The target, a Gnk2-homologous domain of Arabidopsis thaliana cysteine-rich receptor-like protein kinase 2: ARAVKVTCSPLLEHNETAYVPNFVATMEKISTQVQTSGFGVALTGTGPDANYGLAQCYGDLPLNDCVLCYAEARTMLPQCYPQNGGRIFLDGCFMRAENYSF

The starting design, an 82-residue minibinder: MKKLSKSSKLDKEFQKFEIYFFFEIVKAKKLKKISDEDVKQLEDIKDEMADKIKNKKYSEETLKELKRRKEEVLSRIRKENQ

A model of the two together, with the target as the first chain:
């Protein structure tokens, strides 16, 4: 890992049994978008257990490097648990997840 | 509508396993009785998993073995914390 900043949301998860699967599903949806265009947004679930996700690769990062950056970022958000979201700043990409639309 | 190959299905399974595993690691590190050796064993599994994903050198058998190793380590940690 390279230059990394993790800023966790101050909000706590409401229901882990709903939140975690919703996060996983959101990451799956974003994964296919990132593989295609280097940018993805997705929503899974509703209410306090919803997961709104966004990932974006920076600049001219080749697509293969973008996919790898995204894969690294999605393993860092669990570090915020039990907080239900956060922002991940890597050298090549940005990721954010929250339980509200941003 | 998405058309997924067998390779893509396995990729999704590894991604799911990886994300859930990271949540499990975070929770395990907060347990009362967790040793540096316990942490190292979990980190070794995590590192092997990351390497297999990065190099696309994984199979259903690799995933099964990683899951088995994970459950073995986590089961021991949970038992120590009963």
């Amino acid at each position: 890992a390279r230059a990394v900043k993790v800023t966790c949301s101050p909000l706590l998860e409401h229901n882990e049994t709903a939140y975690v699967p919703n996060f996983v599903a959101t990451m799956e949806k974003i994964s296919t978008q990132v593989q295609t265009s280097g940018f993805g947004v997705a929503l899974t679930g509703t209410g306090p257990d919803a997961n709104y996700g966004l990932a974006q690769c920076y600049g001219d990062l080749p697509l293969n490097d973008c996919v790898l950056c995204y894969a690294e970022a999605r393993t860092m958000l669990p570090q915020c648990y039990p907080q239900n979201g956060g922002r991940i700043f890597l050298d090549g990409c940005f990721m954010r997840a929250e339980n509200y639309s941003f | 509508m998405k058309k997924l190959s067998k390779s893509s299905k396995l990729d999704k399974e590894f991604q799911k396993f990886e994300i859930y595993f990271f949540f499990e690691i975070v929770k395990a590190k907060k347990l009362k009785k967790i040793s540096d050796e316990d942490v190292k064993q979990l980190e070794d599994i995590k590192d092997e998993m990351a390497d297999k994903i990065k190099n696309k050198k994984y199979s259903e058998e690799t995933l099964k073995e990683l899951k088995r190793r994970k459950e073995e380590v986590l089961s021991r940690i949970r038992k120590e914390n009963q």

The site was a mostly helical face of the target, with a hydrophobic patch formed by Tyr19, Val20, Phe23, Val24, Met27, Pro78 and Tyr81, bordered by the charges of Glu16, Glu28 and Arg74. The binder laid its first helix across it, with its Ile19 and Phe23 on the patch. All structures and outcomes here were computed rather than measured, and real binding may differ.

Round 1 combined F23Q and V26M. The binder's Phe23 had packed against the target's Tyr19, Val20, Phe23, Pro78 and Tyr81, while Val26 only grazed Pro78, Gln79 and Tyr81. The pair was predicted to weaken binding greatly, and was dropped. No reliable pose emerged. A polar amide probably suited the patch poorly, though the longer methionine may also have contributed.

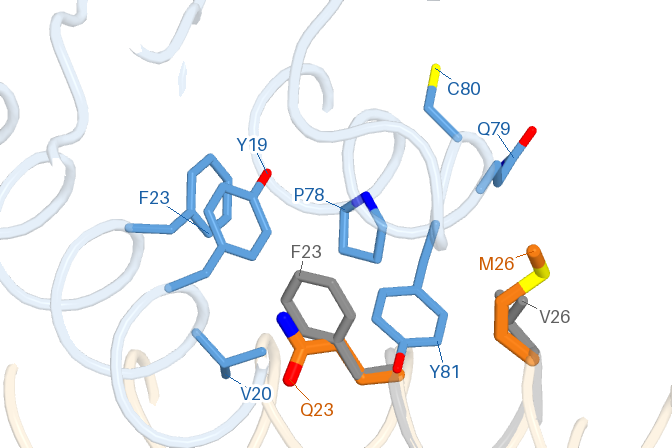
F23Q and V26M laid onto the earlier pose near target Phe23, Pro78 and Tyr81, with old side chains gray, new ones orange and target residues blue. Here and below, any dashes link polar atoms that lie close in one sampled model; the text follows the consensus of the predictions, so the two can differ.

Round 2 tried L31F, where the binder's leucine had made no lasting contact. The variant was predicted to bind more tightly and became the best design so far. Phe31 rested on the target's Tyr81 and Pro82, and the binder's Lys30 gained a hydrogen bond to the Gln79 backbone. The larger, flat ring apparently reached a surface that leucine could not.

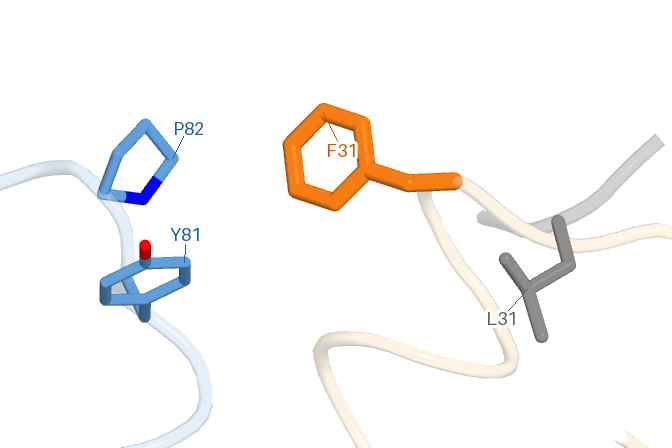
L31F with target Tyr81 and Pro82.

In round 3, A50K replaced an alanine in the binder's second helix that had no regular contact with the target. It was predicted to be neutral and was not kept. The lysine found no steady partner either.

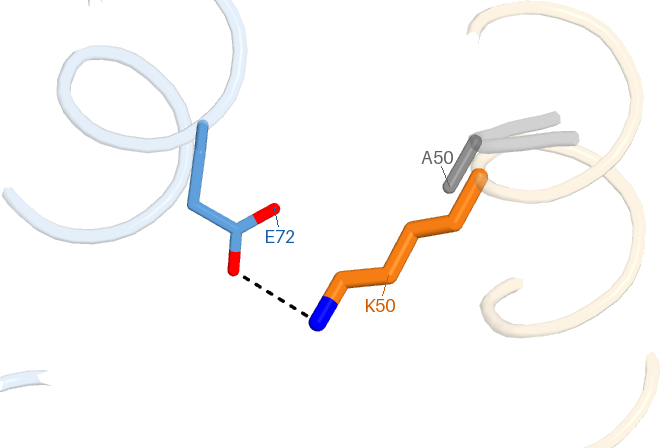
A50K with target Glu72.

Round 4 tested Q15E. The binder's Gln15 had hydrogen-bonded to the target's Arg74 and leaned on it, Met27 and Glu28. Affinity was expected to stay about the same, and glutamine remained. Glu15 formed a salt bridge with Arg74 but left Met27 and Glu28, so gain and loss may have cancelled.

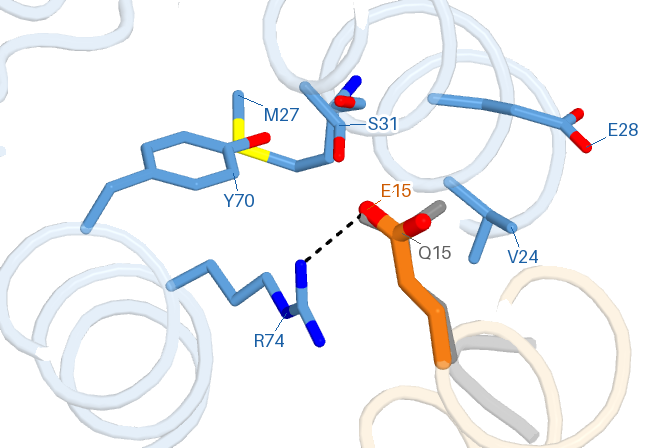
Q15E with target Met27, Glu28 and Arg74.

Round 5 made V26L, at a binder valine that by then sat against the target's Pro78 and Gln79. This was computed to be highly unfavorable and was discarded. The complex had no dependable pose, suggesting that there was too little room for a longer side chain.

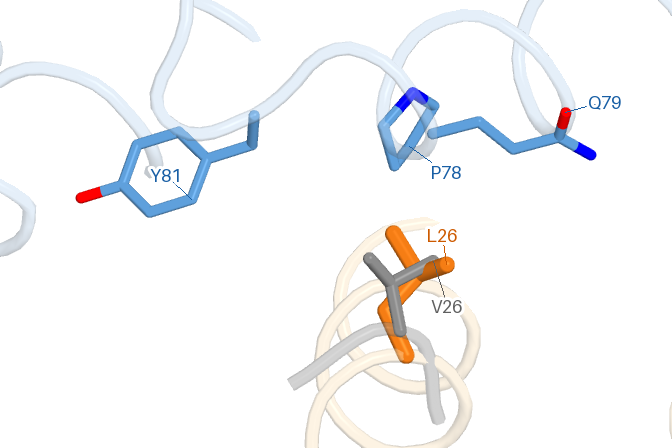
V26L with target Pro78, Gln79 and Tyr81.

Round 6 paired K16G with V26I. The binder's Lys16 had lain on the target's Val24, and Val26 on Pro78 and Gln79. Together they were expected to reduce affinity, and neither was retained. Gly16 hardly reached Val24, and Ile26 kept only Gln79. Glycine tends to destabilize helices and isoleucine added bulk, so either could have been responsible.

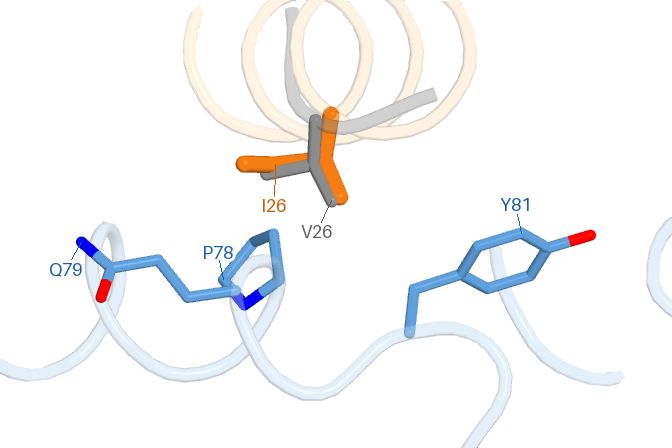
V26I with target Pro78, Gln79 and Tyr81.

K27L and K30H came in round 7. The binder's Lys27 had formed a salt bridge with the target's Glu16 and lain against Tyr81, while Lys30 hydrogen-bonded to the backbone of Gln79 and Tyr81. The variant was predicted to bind far more weakly and was set aside. It could not be placed with confidence. Leucine cannot pair with a carboxylate and histidine lacks lysine's reach, so both ends of this polar attachment were plausibly lost.

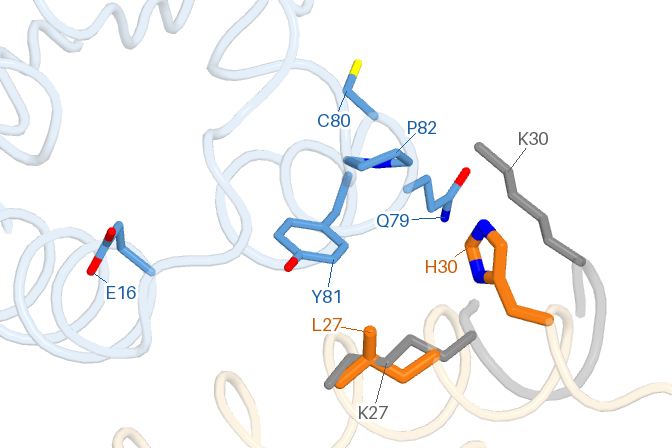
K27L and K30H with target Glu16, Gln79 and Tyr81.

Round 8 introduced F23W, where the binder's ring had been touching the target's Val20, Phe23, Pro78 and Tyr81. The mutation was predicted to be deleterious, so phenylalanine stayed. Trp23 touched the same residues, leaving the contacts no guide to the cause; perhaps the larger indole fitted less comfortably.

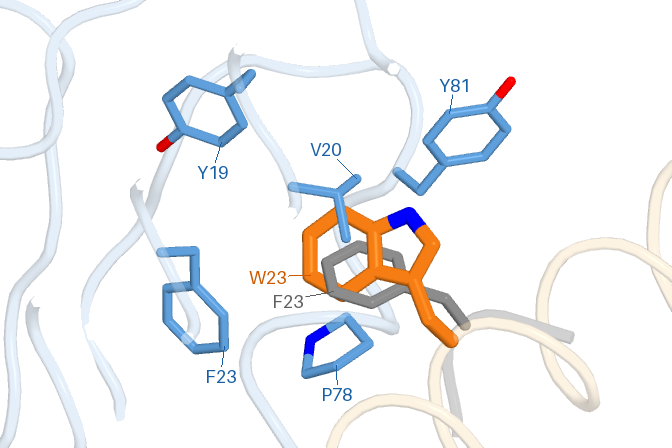
F23W with target Val20, Phe23, Pro78 and Tyr81.

In round 9, F31H changed the binder ring that rested on the target's Tyr81 and Pro82. It was predicted to weaken binding and was not adopted. His31 held no stable contact, and Lys30 lost its bond to the Gln79 backbone. This reversed the gains of round 2, suggesting that a smaller, more polar ring could not stand in for phenylalanine.

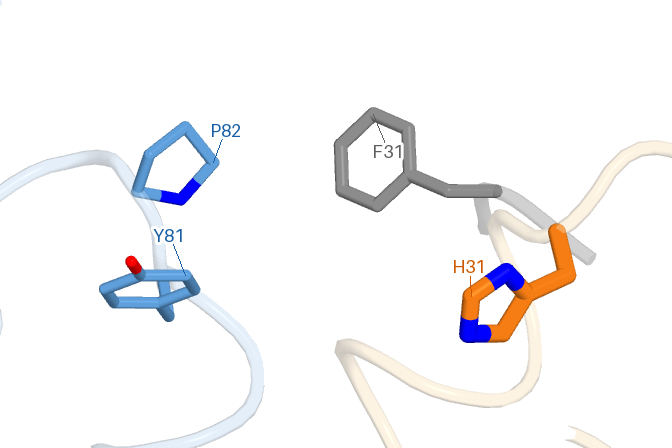
F31H with target Tyr81 and Pro82.

Round 10 tried V26T, at the binder valine lying against the target's Pro78 and Gln79. This was expected to enhance affinity, giving a new best design so far. Thr26 touched Gln79 alone, and the binder's Phe22 now reached Gln79 too. Threonine keeps valine's size but swaps a methyl for a hydroxyl, which may have suited this tight, partly polar spot, although it showed no hydrogen bond to the target here.

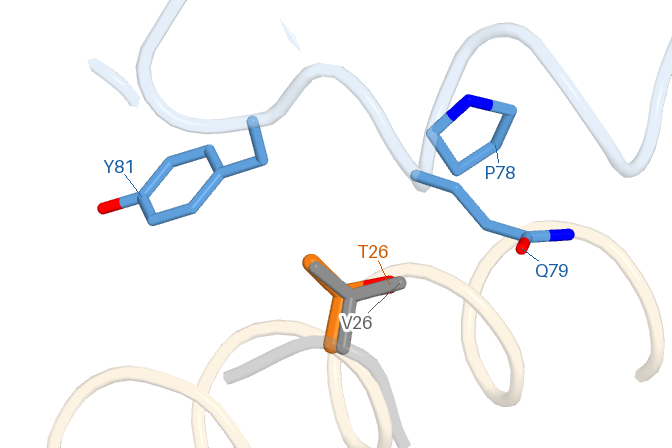
V26T with target Pro78, Gln79 and Tyr81.

Round 11 combined K16R and K30F. The binder's Lys16 had touched the target's Val24, and Lys30 had bonded to the Gln79 and Tyr81 backbone. The combination was computed to be unfavorable and was dropped. Arg16 kept Val24 and added a salt bridge to Glu28, but Phe30 made no lasting contact. Losing the backbone hydrogen bonds seemed the likelier cause, though neither mutation was tested alone.

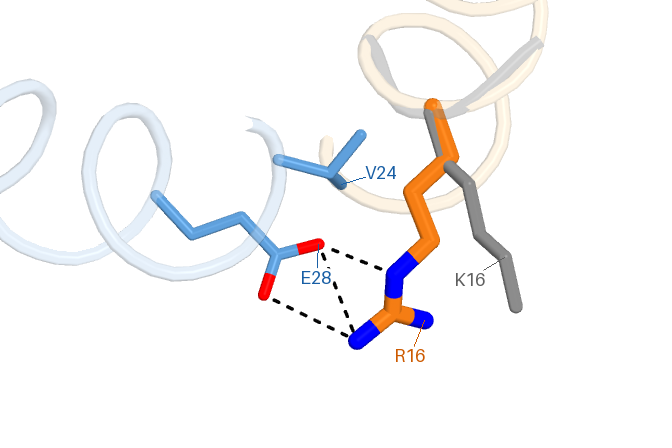
K16R with target Val24 and Glu28.

Round 12 brought E18D, F22W and K27R. The binder's Glu18 had paired with the target's Arg74 and touched Thr75, Phe22 had covered Thr75, Pro78 and Gln79, and Lys27 had engaged Glu16 and Tyr81. The set was expected to reduce affinity sharply, and none of it was kept. Trp22 and Arg27 preserved the old contacts, whereas the shorter Asp18 lost the salt bridge and only brushed Thr75. That loss may have mattered, as may the bulk of tryptophan.

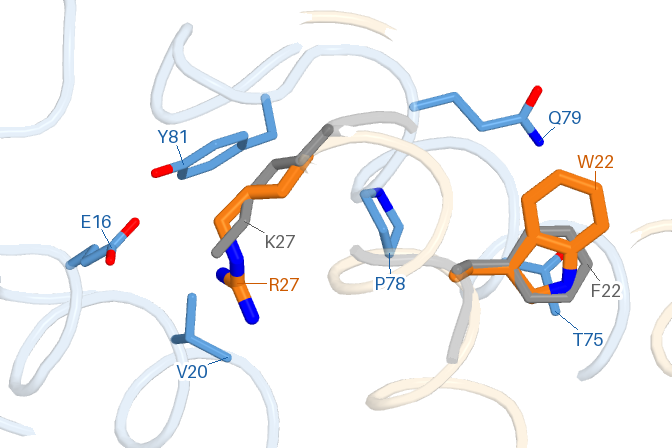
F22W and K27R with target Glu16, Thr75, Pro78, Gln79 and Tyr81.

Round 13 paired F14H with F22A. The binder's Phe14 had no steady contact, while Phe22 lay over the target's Thr75, Pro78 and Gln79. The pair was predicted to be beneficial, and both entered the best design so far. His14 stayed off the interface, and Ala22 still touched Thr75 and Pro78. The binder's Thr26 now packed against Pro78 and hydrogen-bonded to its backbone, and Lys12 gained a salt bridge to the target's Glu28. Removing the ring at 22 may have let the helix settle closer, but a contribution from F14H could not be excluded.

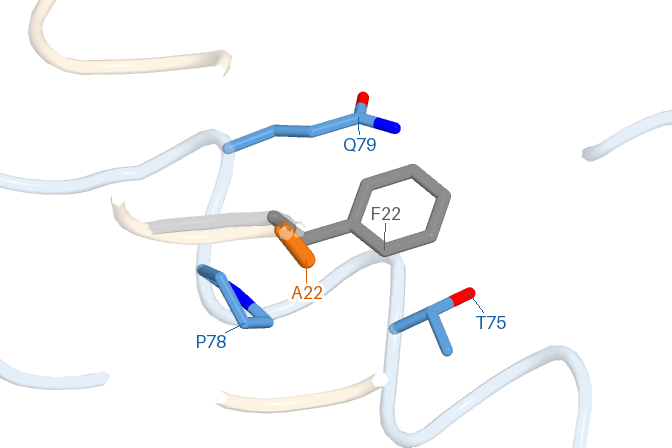
F22A with target Thr75, Pro78 and Gln79.

Round 14 made D11E, Q15N and A50K. The binder's Asp11 and Ala50 had no consistent partners, and Gln15 lay against the target's Arg74, hydrogen-bonding to it. The variant was predicted to bind more tightly, and all three were carried forward. Asn15 kept the Arg74 interactions, Glu11 just grazed the target's Gln35, and Lys50, predicted to be neutral alone in round 3, again found no steady partner. These contacts did not explain the gain.

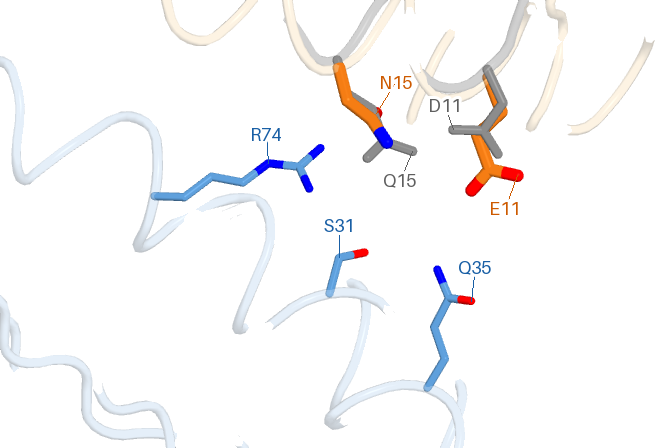
Q15N and D11E with target Ser31, Gln35 and Arg74.

Round 15 tested F23M, at the binder ring nestled among the target's Tyr19, Val20, Phe23, Pro78 and Tyr81. It was computed to be unfavorable and was not retained. Met23 lost Tyr19 and Phe23, and the binder's Lys12 stopped packing against the target's Glu28. A slim, flexible chain probably filled the patch less fully than the ring had.

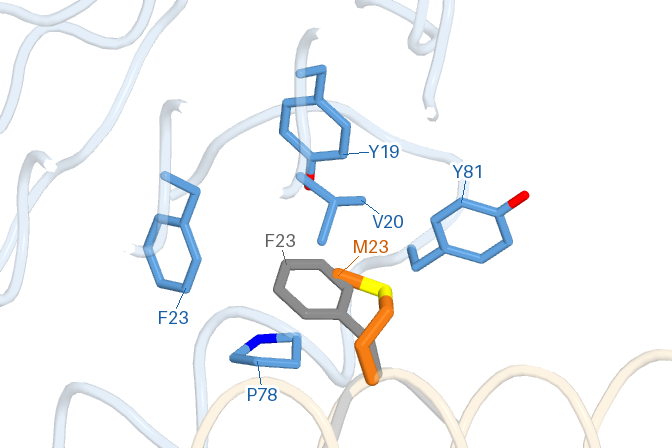
F23M with target Tyr19, Val20, Phe23, Pro78 and Tyr81.

Round 16 combined Y20T and A22Y. The binder's Tyr20 had rested on the target's Val20 and Val24, and Ala22 on Thr75 and Pro78. The pair was predicted to be strongly deleterious and was discarded. The binder took a different pose, with Thr20 skimming Thr75 and Pro78, and Tyr22 touching Val24 and hydrogen-bonding to Glu28. Removing a ring from one side of the helix and adding one on the other may have undone the original fit.

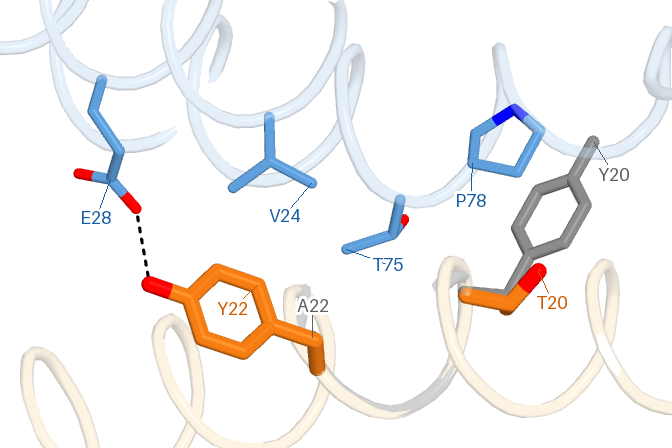
A22Y and Y20T, with the old binder laid onto the new pose, near target Val24, Glu28, Thr75 and Pro78.

The best design overall came from round 14 and carried D11E, F14H, Q15N, F22A, V26T, L31F and A50K: MKKLSKSSKLEKEHNKFEIYFAFEITKAKKFKKISDEDVKQLEDIKDEMKDKIKNKKYSEETLKELKRRKEEVLSRIRKENQ

It was predicted to bind far more tightly than the start, with a confidently modelled interface. In that model, the binder's Lys16 also paired with the target's Glu28, and Lys54 in the second helix touched the target's Leu68.

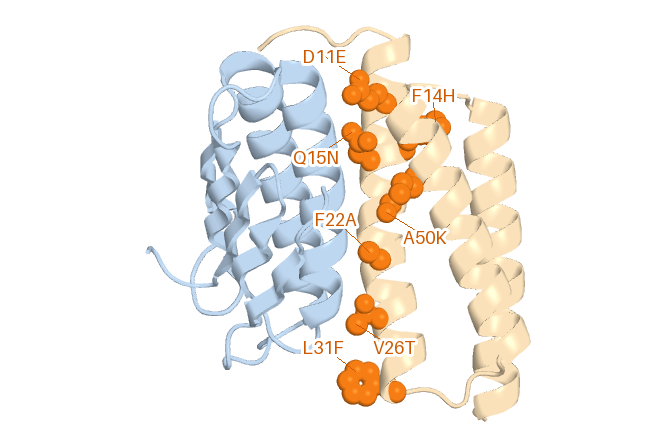
The final complex, with the target pale blue, the binder pale orange and side chains that differ from the start as orange spheres.

The predictions favored a helix with a hydrophobic center, built from the binder's Ile19, Tyr20 and Phe23, over the target's patch around Val20, Phe23 and Val24. At binder position 23, phenylalanine was preferred to both tryptophan and methionine, and at 31 a phenylalanine reached the target's Tyr81 and Pro82 where leucine and histidine did not. Facing the target's Thr75, Pro78 and Gln79, small residues fared best, with alanine at 22 and threonine at 26.

Around that center, the favored design matched the target's polar groups, with Lys12 and Lys16 for Glu28, Asn15 and Glu18 for Arg74, Lys27 for Glu16, and Lys30 for the backbone of Gln79 and Tyr81. The predictions argued against longer side chains at 26 and, less directly because these mutations came in combinations, against large rings at 22, shortening Glu18, or giving up Tyr20, Lys27 or Lys30.